The target was UPF0102 protein FHR99_001325 from Gammaproteobacteria, possibly a single domain of it. Its site centred on a helix bearing both greasy and polar side chains, beside neighbouring strands and loops.

Target sequence: MRRKATAANRTQFGNFVEEQTCRWLTQQGVHILERNFRCRSGEIDIIGRHRGFLVFIEVRFRRSNRYGGAAASVDARKQLKLAKAAQFFLLRHRALQNAACRFDVIAVSGKNVQPGSDQLEFDWHRAAFSLDDISHAF

Starting nanobody (VHH): QVQLVESGGGLVQPGGRLRLSCAASGFTKNFILIQWYRQSPGTERELVAAIFTDDDDTDYGDSVKGRFTISRDNAKTTVYLEMNSLKPEDTATYYCSALLFSVHYWGRGTQVTVSS

Predicted starting complex, target first:
């Protein structure tokens, strides 16, 4: 039987996943700069520094009991929105404009995941796409 | 070959109006962030306004909000800066710029002089 989640439950779950992802990234040596950066052209879940890179991070969640867990792929339209949001972030952060940039995807999966659970699995796809990969016909 | 060509600068009285144009060409992407910067002698370049060439997401420097408007034409090859209620403090060389991550492209600039 499928239970219909409320908007509050989805927001609480999304906040939980993002918070756990930030904690995990910090353990991996990422310094978190900003979360949930938004502009009209797009949004970025997490912005951080890692090994000399300014990293723009997309967080994707899939439930783990469905055919091997979360997919890491980000379609071309989402890649474009991420790239535009990243450029707008750079416009507003003058000290970072010369930084080498990277686009990462964190695929998050878990079984019976709830607030307070440590059962999340993180799959970190560094440099998952580049500006050259972005096809734009829109 | 990327080119940015400014036009529309000149001499105007305080309270006056000018429209600057930036013709952008040679880009292989159509989601370019076009910017206007200005610089007065003895100062650093200051961001005035910015717009993406494929949508209307914009940003403005605090000193020009409400007085200046950035826009683009239907062909998406020219970006405009409408400058209203001009003040002597707006006197500067105005540069069109394009940012594609860490790569900056700059025009040669156009002079705006606001003097009574």
């Amino acid at each position: 039987m499928r239970r219909k989640a409320t908007a509050a439950n989805r927001t609480q779950f999304g906040n939980f996943v993002e918070e756990q992802t930030c904690r995990w990234l910090t353990q991996q040596g990422v310094h978190i700069l900003e979360r949930n950066f938004r502009c009209r052209s797009g949004e970025i879940d997490i912005i951080g520094r890692h090994r000399g890179f300014l990293v723009f991070i997309e967080v994707r969640f899939r439930r783990s009991n469905r055919y091997g867990g979360a997919a890491a792929s980000v379609d071309a339209r989402k890649q474009l929105k991420l790239a535009k949001a990243a450029q707008f972030f750079l416009l507003r952060h003058r000290a970072l404009q010369n930084a080498a940039c990277r686009f990462d995807v964190i695929a998050v999966s878990g079984k019976n995941v709830q607030p307070g659970s440590d059962q999340l699995e993180f799959d970190w796809h560094r440099a998952a796409f580049s500006l050259d990969d972005i096809s734009h016909a829109f | 070959q990327v080119q940015l060509v400014e036009s529309g600068g000149g001499l105007v009285q305080p309270g006056g109006r000018l429209r600057l144009s930036c013709a952008a060409s040679g880009f292989t992407k159509n989601f370019i962030l076009i910017q206007w910067y200005r610089q007065s002698p003895g100062t650093e370049r200051e961001l005035v306004a910015a717009i993406f060439t494929d949508d209307d997401d914009t940003d403005y420097g605090d000193s020009v909000k409400g007085r200046f408007t950035i826009s683009r034409d239907n062909a998406k090859t020219t970006v405009y800066l409408e400058m209203n209620s001009l003040k002597p403090e707006d006197t500067a060389t105005y540069y069109c710029s394009a940012l594609l991550f860490s790569v900056h492209y700059w025009g040669r600039g156009t002079q705006v002089t606001v003097s009574s």

Numbering runs sequentially along each chain, not by an antibody scheme. Replacements always refer to the binder, whose three recognition loops are CDR1, CDR2 and CDR3. All structures were predicted by computer, and each effect was calculated at the interface rather than measured.

## Candidate 1

Ala50→Asn + Leu99→Val + Phe101→Trp changed two residues that grazed target Leu91, along with the CDR3 ring lying against target Ala83, Ala86, Gln87, Cys101, Phe103 and Leu131. The predicted effect was strongly negative. No reliable binding arrangement emerged; tryptophan may have been too bulky for that enclosed patch.

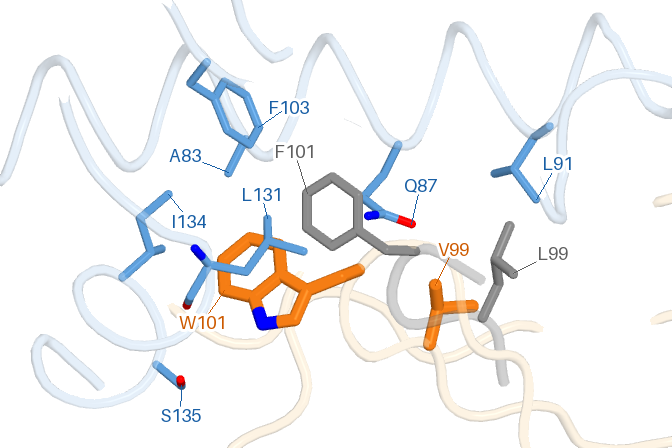
Phe101→Trp and Leu99→Val near target Ala83, Gln87 and Leu91, with old side chains gray, new ones orange and target residues blue. Throughout, dashed lines are the polar contacts of just the one model drawn; a bond that most other predictions lack is treated as absent in the text.

## Candidate 2

In Asn30→Ser + Asp56→Asn + Phe101→Trp, the same ring changed alongside Asn30, which brushed target His136 and Phe138, and Asp56, which had no lasting partner. Again the predicted effect was large and negative, and the placement uncertain. Tryptophan, common to both candidates, was the natural suspect, though never tested alone.

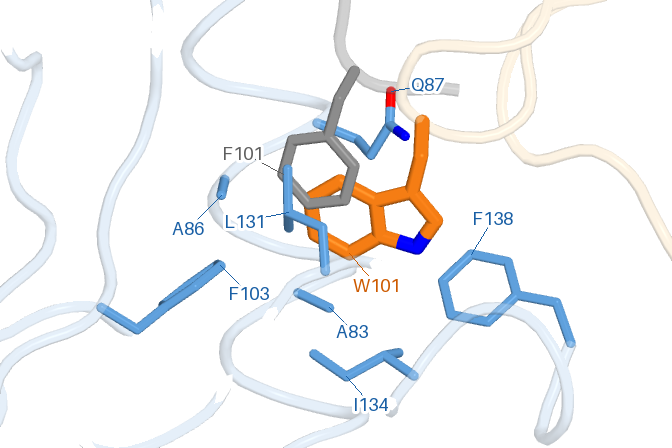
Phe101→Trp beside target Ala83, Phe103 and Leu131.

## Candidate 3

Asn30→Ala + Phe31→Leu + His104→Lys altered the peripheral Asn30, a CDR1 ring resting on target Leu80 and Lys84, and a hydrogen bond partner of target Gln97. A sharply negative effect was predicted. The complex could not be modelled with confidence, perhaps because leucine covers less surface than a flat ring.

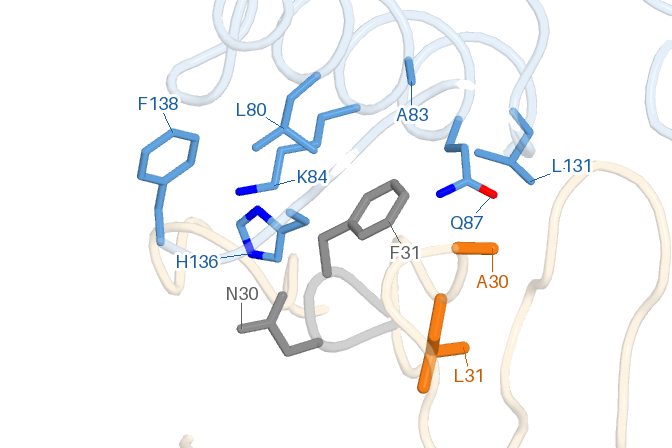
Phe31→Leu and Asn30→Ala, overlaid on the earlier pose, near target Leu80, Lys84 and His136.

## Candidate 4

Next came Leu33→Phe + Phe52→Tyr + Asp55→Glu + Leu100→Ile. Leu33 met target Gln87 and Leu91, Phe52 met target Lys84, Gln87 and Phe88, Asp55 formed a salt bridge with that lysine, and Leu100 skimmed the glutamine. The predicted effect was negative, with no dependable pose. Three side chains grew, possibly crowding the helix.

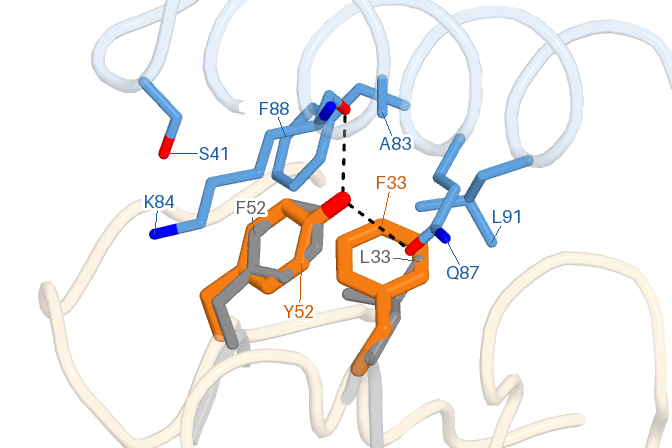
Phe52→Tyr and Leu33→Phe facing target Gln87, Phe88 and Leu91.

## Candidate 5

Phe31→Met + Phe52→Ile + Leu100→Asn + Phe101→Glu removed all three rings lining the target helix, plus the lightly engaged Leu100. The predicted effect proved heavily negative. No trustworthy complex formed, and burying a charged glutamate in a mostly nonpolar patch would probably have been costly.

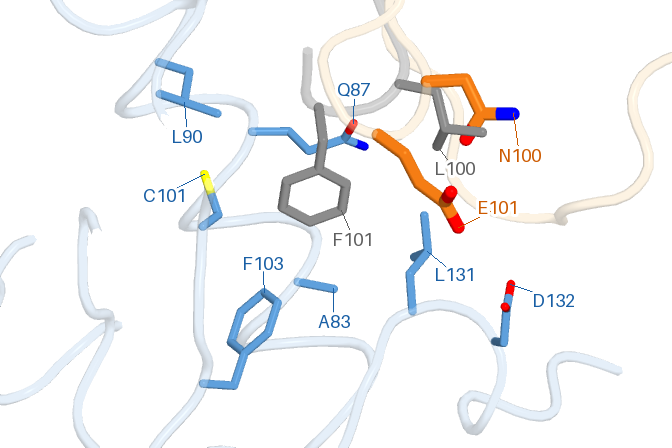
Phe101→Glu and Leu100→Asn, overlaid on the earlier pose, near target Ala83, Phe103 and Leu131.

## Candidate 6

Phe31→Glu + Leu33→Glu + Ala50→Tyr + His104→Ile replaced residues touching target Leu80, Leu91 and Gln97, among others. This had a large negative predicted effect and left the docking unresolved. Carboxylates give up favourable contact with water when pressed against leucines, a plausible contributor.

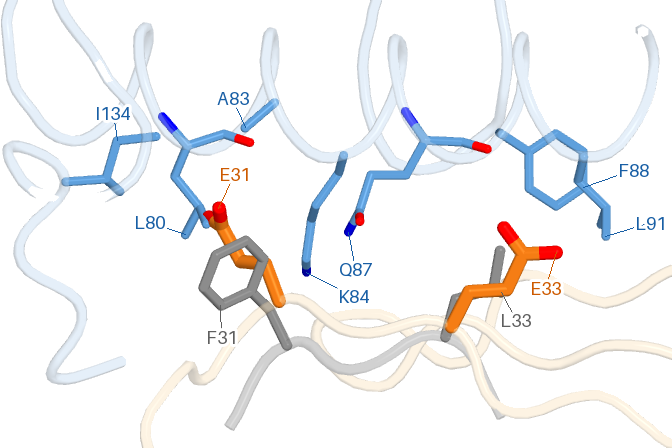
Phe31→Glu and Leu33→Glu, overlaid on the earlier pose, near target Leu80, Lys84 and Leu91.

## Candidate 7

Leu33→Ile + Asp55→Val + Leu99→Ala + Ser102→Thr changed two leucines near target Gln87 and Leu91, an acid paired with target Lys84, and a serine grazing target Gln97. The effect was predicted to be strongly negative. Without a credible pose, the loss of charge pairing and nonpolar bulk offered only a tentative explanation.

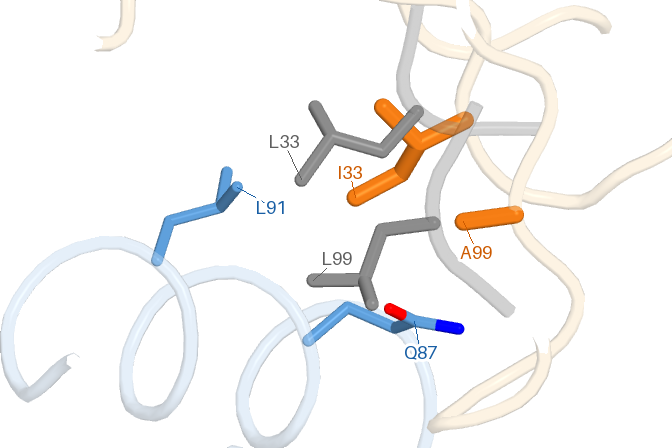
Leu33→Ile and Leu99→Ala beside target Gln87 and Leu91.

## Candidate 8

Phe52→Asn + Leu99→Phe + Ser102→Gln exchanged the ring against target Phe88 for an amide and enlarged two CDR3 residues that made only glancing contact. The predicted effect was negative, and the binder's position was uncertain. Asparagine may have been a poor partner for the target's aromatic ring.

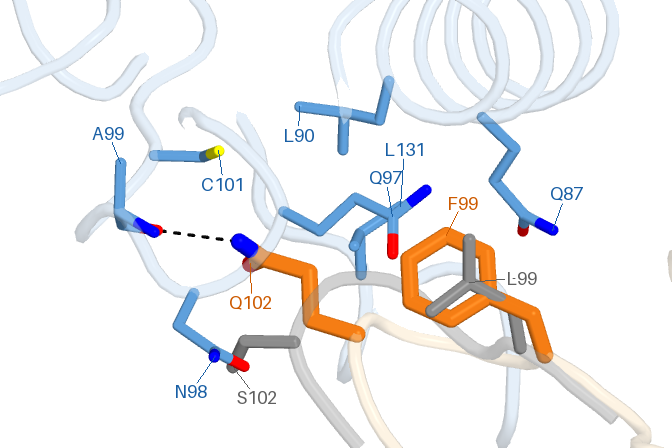
Ser102→Gln and Leu99→Phe near target Gln87, Leu90 and Gln97.

## Candidate 9

Asn30→Ile + Phe52→Leu + Thr58→Ser changed the residue brushing target His136 and Phe138, the ring spanning target Lys84, Gln87 and Phe88, and a threonine just reaching Phe88. The predicted effect was strongly positive, and this became the running best.

Ile30 now lay against target Leu80 and Ile134, Leu52 retained target Lys84 and Phe88, and Ser58 remained marginal. Binder Phe31 gained target Ala83 and Gln87, while the backbone of binder Leu99 hydrogen-bonded to that glutamine. Added nonpolar contact and a smaller residue at 52 may have seated the loops more closely, though no single replacement could be credited.

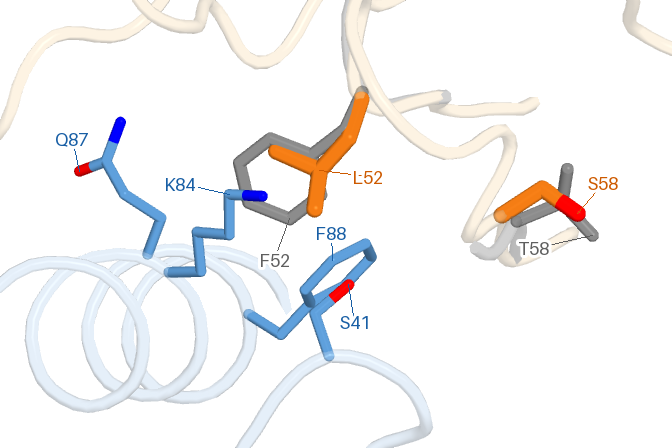
Phe52→Leu and Thr58→Ser near target Lys84, Gln87 and Phe88.

## Candidate 10

Lys29→Phe + Leu52→Phe + Ser58→Thr + His104→Asn restored two original residues near target Phe88, and changed an unengaged lysine and a histidine now only grazing target Gln97. Against the new running best, the predicted effect was markedly negative.

Phe52 regained target Gln87, Phe29 merely brushed target Ser135, and Thr58 and Asn104 stayed marginal. However, binder Ile30 lost target Leu80 and Ile134, and binder Phe31 lost target Ala83, suggesting that CDR1 had been displaced.

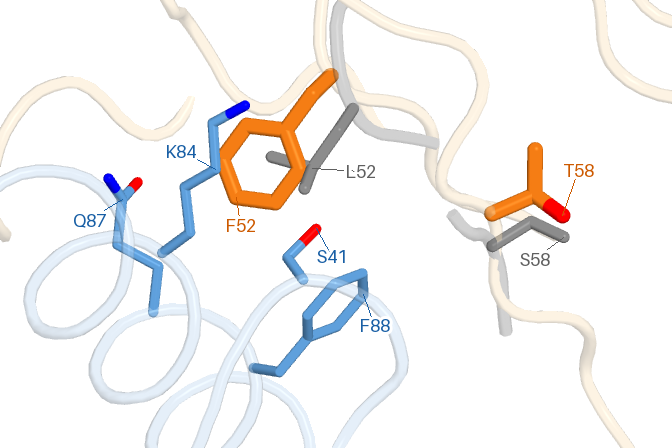
Leu52→Phe and Ser58→Thr near target Lys84, Gln87 and Phe88.

## Candidate 11

Leu33→Val + Asp57→Glu + Leu100→Phe + Phe101→Leu resized a contact with target Leu91, a hydrogen bond partner of target Arg40 and Ser41, a leucine skimming target Gln87, and the ring against target Phe103. A large negative effect was predicted, with no convincing pose. Preserving chemical class evidently did not suffice, perhaps because shape and reach also mattered.

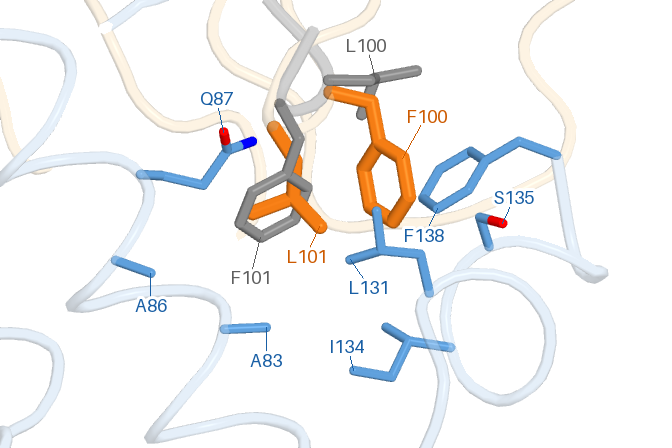
Phe101→Leu and Leu100→Phe near target Ala83, Gln87 and Leu131.

## Candidate 12

Leu52→Ile + Ser58→Thr + Val103→Arg changed the leucine on target Lys84 and Phe88, the serine grazing Phe88, and a valine without steady contacts. The predicted effect was strongly negative.

Ile52 kept only target Phe88, Thr58 stayed marginal and Arg103 found no partner, although binder Ile30 gained target Phe138. Isoleucine branches closer to the backbone than leucine and may have fitted the helix less well.

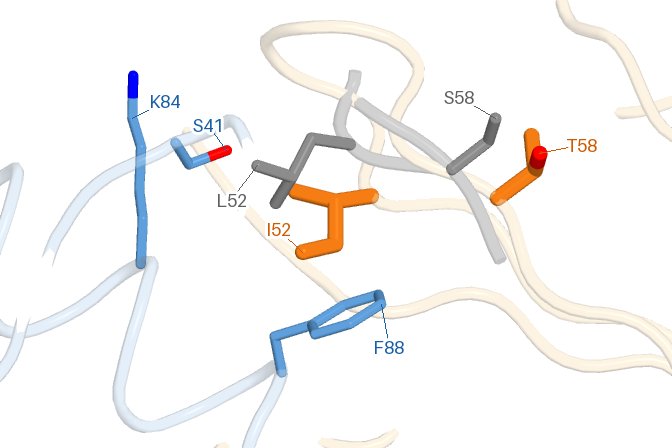
Leu52→Ile and Ser58→Thr beside target Ser41, Lys84 and Phe88.

## Candidate 13

Ile30→Ser + Asp55→Thr + Ser58→Thr + Val103→Arg repeated two of those replacements. It also removed the isoleucine against target Leu80 and Ile134 and the aspartate bonded to target Ser41 and Lys84. The predicted effect was positive, and all four were carried into the running best.

Arg103 lay along target Leu131 and formed a salt bridge with target Asp132. Thr55 and Thr58 made backbone hydrogen bonds to target Arg40 and Arg92 respectively, while Ser30 only brushed target His136. Binder Lys29, Phe31 and Gln35 gained hydrogen bonds to target Ile134, Gln87 and Gln97 respectively, although binder Leu33 and Gln35 shed some packing. The new polar network probably outweighed the losses. Since Arg103 had been idle in candidate 12, its contribution seemed to depend on the accompanying residues.

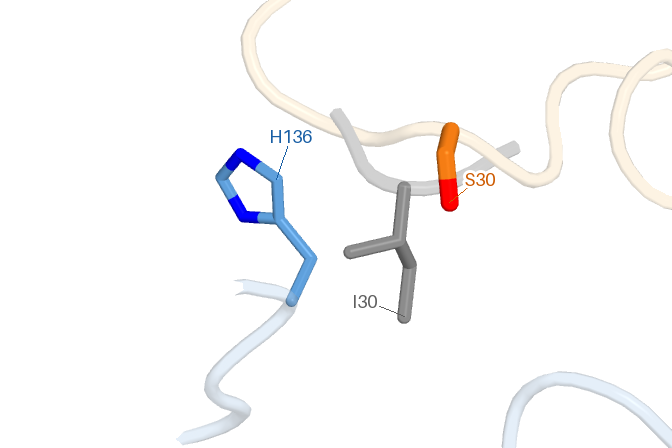
Ile30→Ser near target His136, with the old binder overlaid on the new pose.

## Candidate 14

Phe31→Arg + Asp54→Tyr + Leu99→Asp + Phe101→Tyr changed three residues whose backbones bonded to target Gln87, plus an aspartate grazing target Ser41 and Lys84. The predicted effect was steeply negative. No reliable pose remained, possibly because charges and a hydroxyl had entered closely packed surroundings.

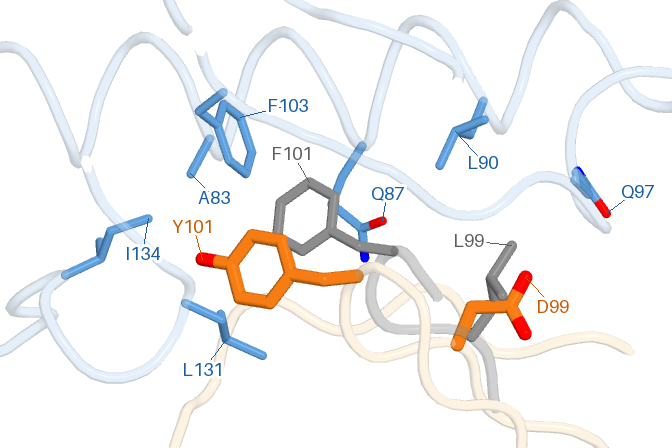
Phe101→Tyr and Leu99→Asp, overlaid on the earlier pose, near target Gln87, Gln97 and Phe103.

## Candidate 15

Thr28→Asn + Leu33→His + Leu99→Ile altered a light contact with target His136 and the leucines against target Leu91 and Gln97. The effect was predicted to be large and negative, with the placement in doubt. Histidine may have suited the greasy partner poorly, and isoleucine may have disturbed the backbone bond to target Gln87.

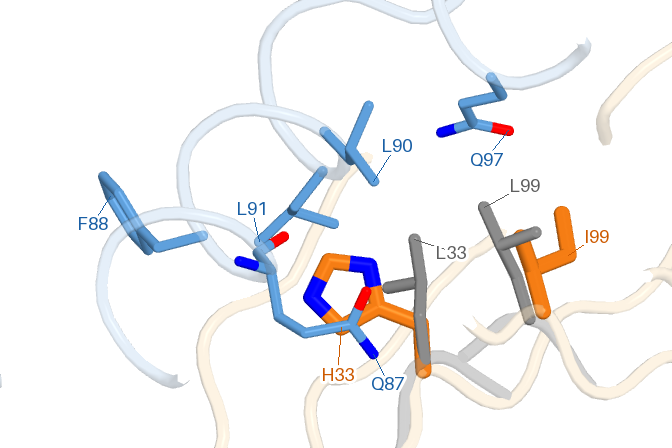
Leu33→His and Leu99→Ile, overlaid on the earlier pose, near target Gln87, Leu91 and Gln97.

## Candidate 16

Phe31→Gln + Asp54→Trp + Leu99→Thr + Phe101→Val revisited the three partners of target Gln87 and the peripheral aspartate. A strongly negative predicted effect followed, without a credible complex. Losing both rings probably uncovered much of the nonpolar surface around target Ala83 and Leu131.

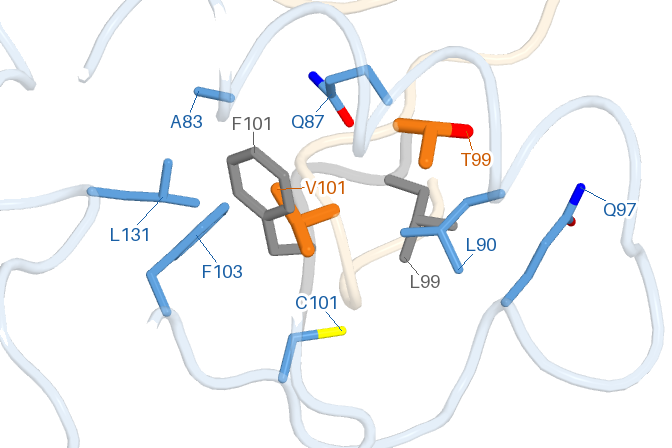
Phe101→Val and Leu99→Thr near target Ala83, Gln87 and Leu131.

## Candidate 17

Ile32→Leu + Leu33→Lys + Leu52→Met + Asp54→Thr changed the leucines on target Leu91 and Phe88, plus two residues lightly touching target Gln87 and Lys84. The predicted effect was severely negative, and the docking unresolved. Lysine's charge beside a target leucine was one possible cause.

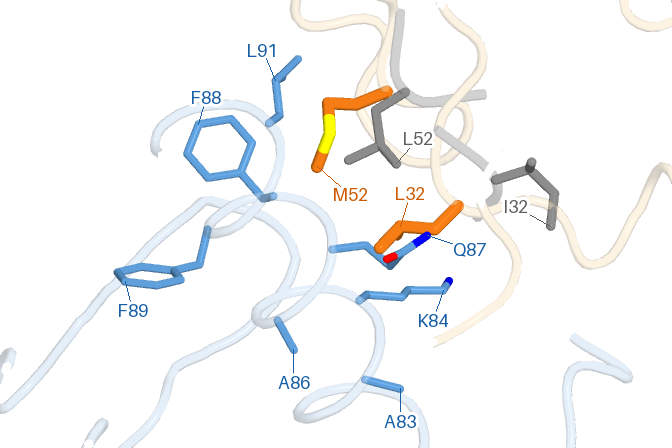
Leu52→Met and Ile32→Leu, overlaid on the earlier pose, near target Lys84, Gln87 and Phe88.

## Candidate 18

Thr28→Leu + Leu52→Met + Thr58→Asp + Arg103→Ala replaced a residue brushing target His136, the leucine on target Gln87 and Phe88, and the partners of target Arg92 and Asp132. The predicted effect was strongly negative.

The binder shifted, and Leu28, Asp58 and Ala103 made no steady contacts. Met52 met target Lys84 and Phe88. Binder Leu33 and Phe31 gained some packing, but Phe31 lost target Ala83 and binder Lys29 lost target Leu131 and Ile134. Removing the salt bridge may have helped loosen this edge of the interface.

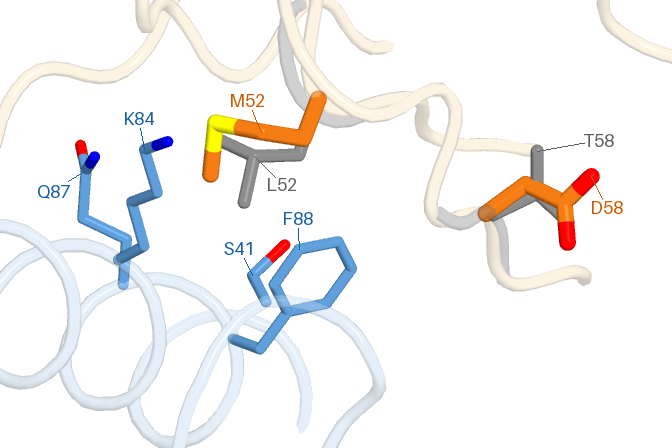
Leu52→Met and Thr58→Asp near target Lys84, Gln87 and Phe88, with the old binder overlaid on the new pose.

## What the target wants

Candidate 13 was the best overall, with a confidently modelled interface and a large positive predicted effect relative to the start. Its net replacements were Asn30→Ser + Phe52→Leu + Asp55→Thr + Val103→Arg.

Final sequence: QVQLVESGGGLVQPGGRLRLSCAASGFTKSFILIQWYRQSPGTERELVAAILTDTDDTDYGDSVKGRFTISRDNAKTTVYLEMNSLKPEDTATYYCSALLFSRHYWGRGTQVTVSS

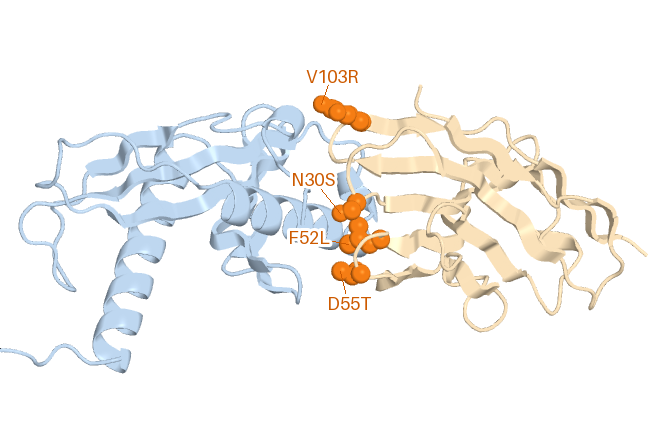
The final complex, with the target pale blue, the binder pale orange and side chains differing from the start as orange spheres.

The predictions favoured phenylalanine at binder positions 31 and 101, covering the target surface around Leu80, Ala83, Phe103 and Leu131. They favoured leucine at 33 against target Leu91, at 52 against target Phe88, and at 99 beside target Gln97, with the backbones of 31, 99 and 101 bonded to target Gln87.

Around this core, they favoured complementary charges: binder Arg103 with target Asp132, binder Asp57 with target Arg40, and binder Asp59 with target Arg94. Threonines at binder 55 and 58 added backbone hydrogen bonds.

Although replacements were only tested in groups, the predictions argued against putting charged or polar side chains in the core, resizing either phenylalanine, or treating isoleucine as interchangeable with leucine.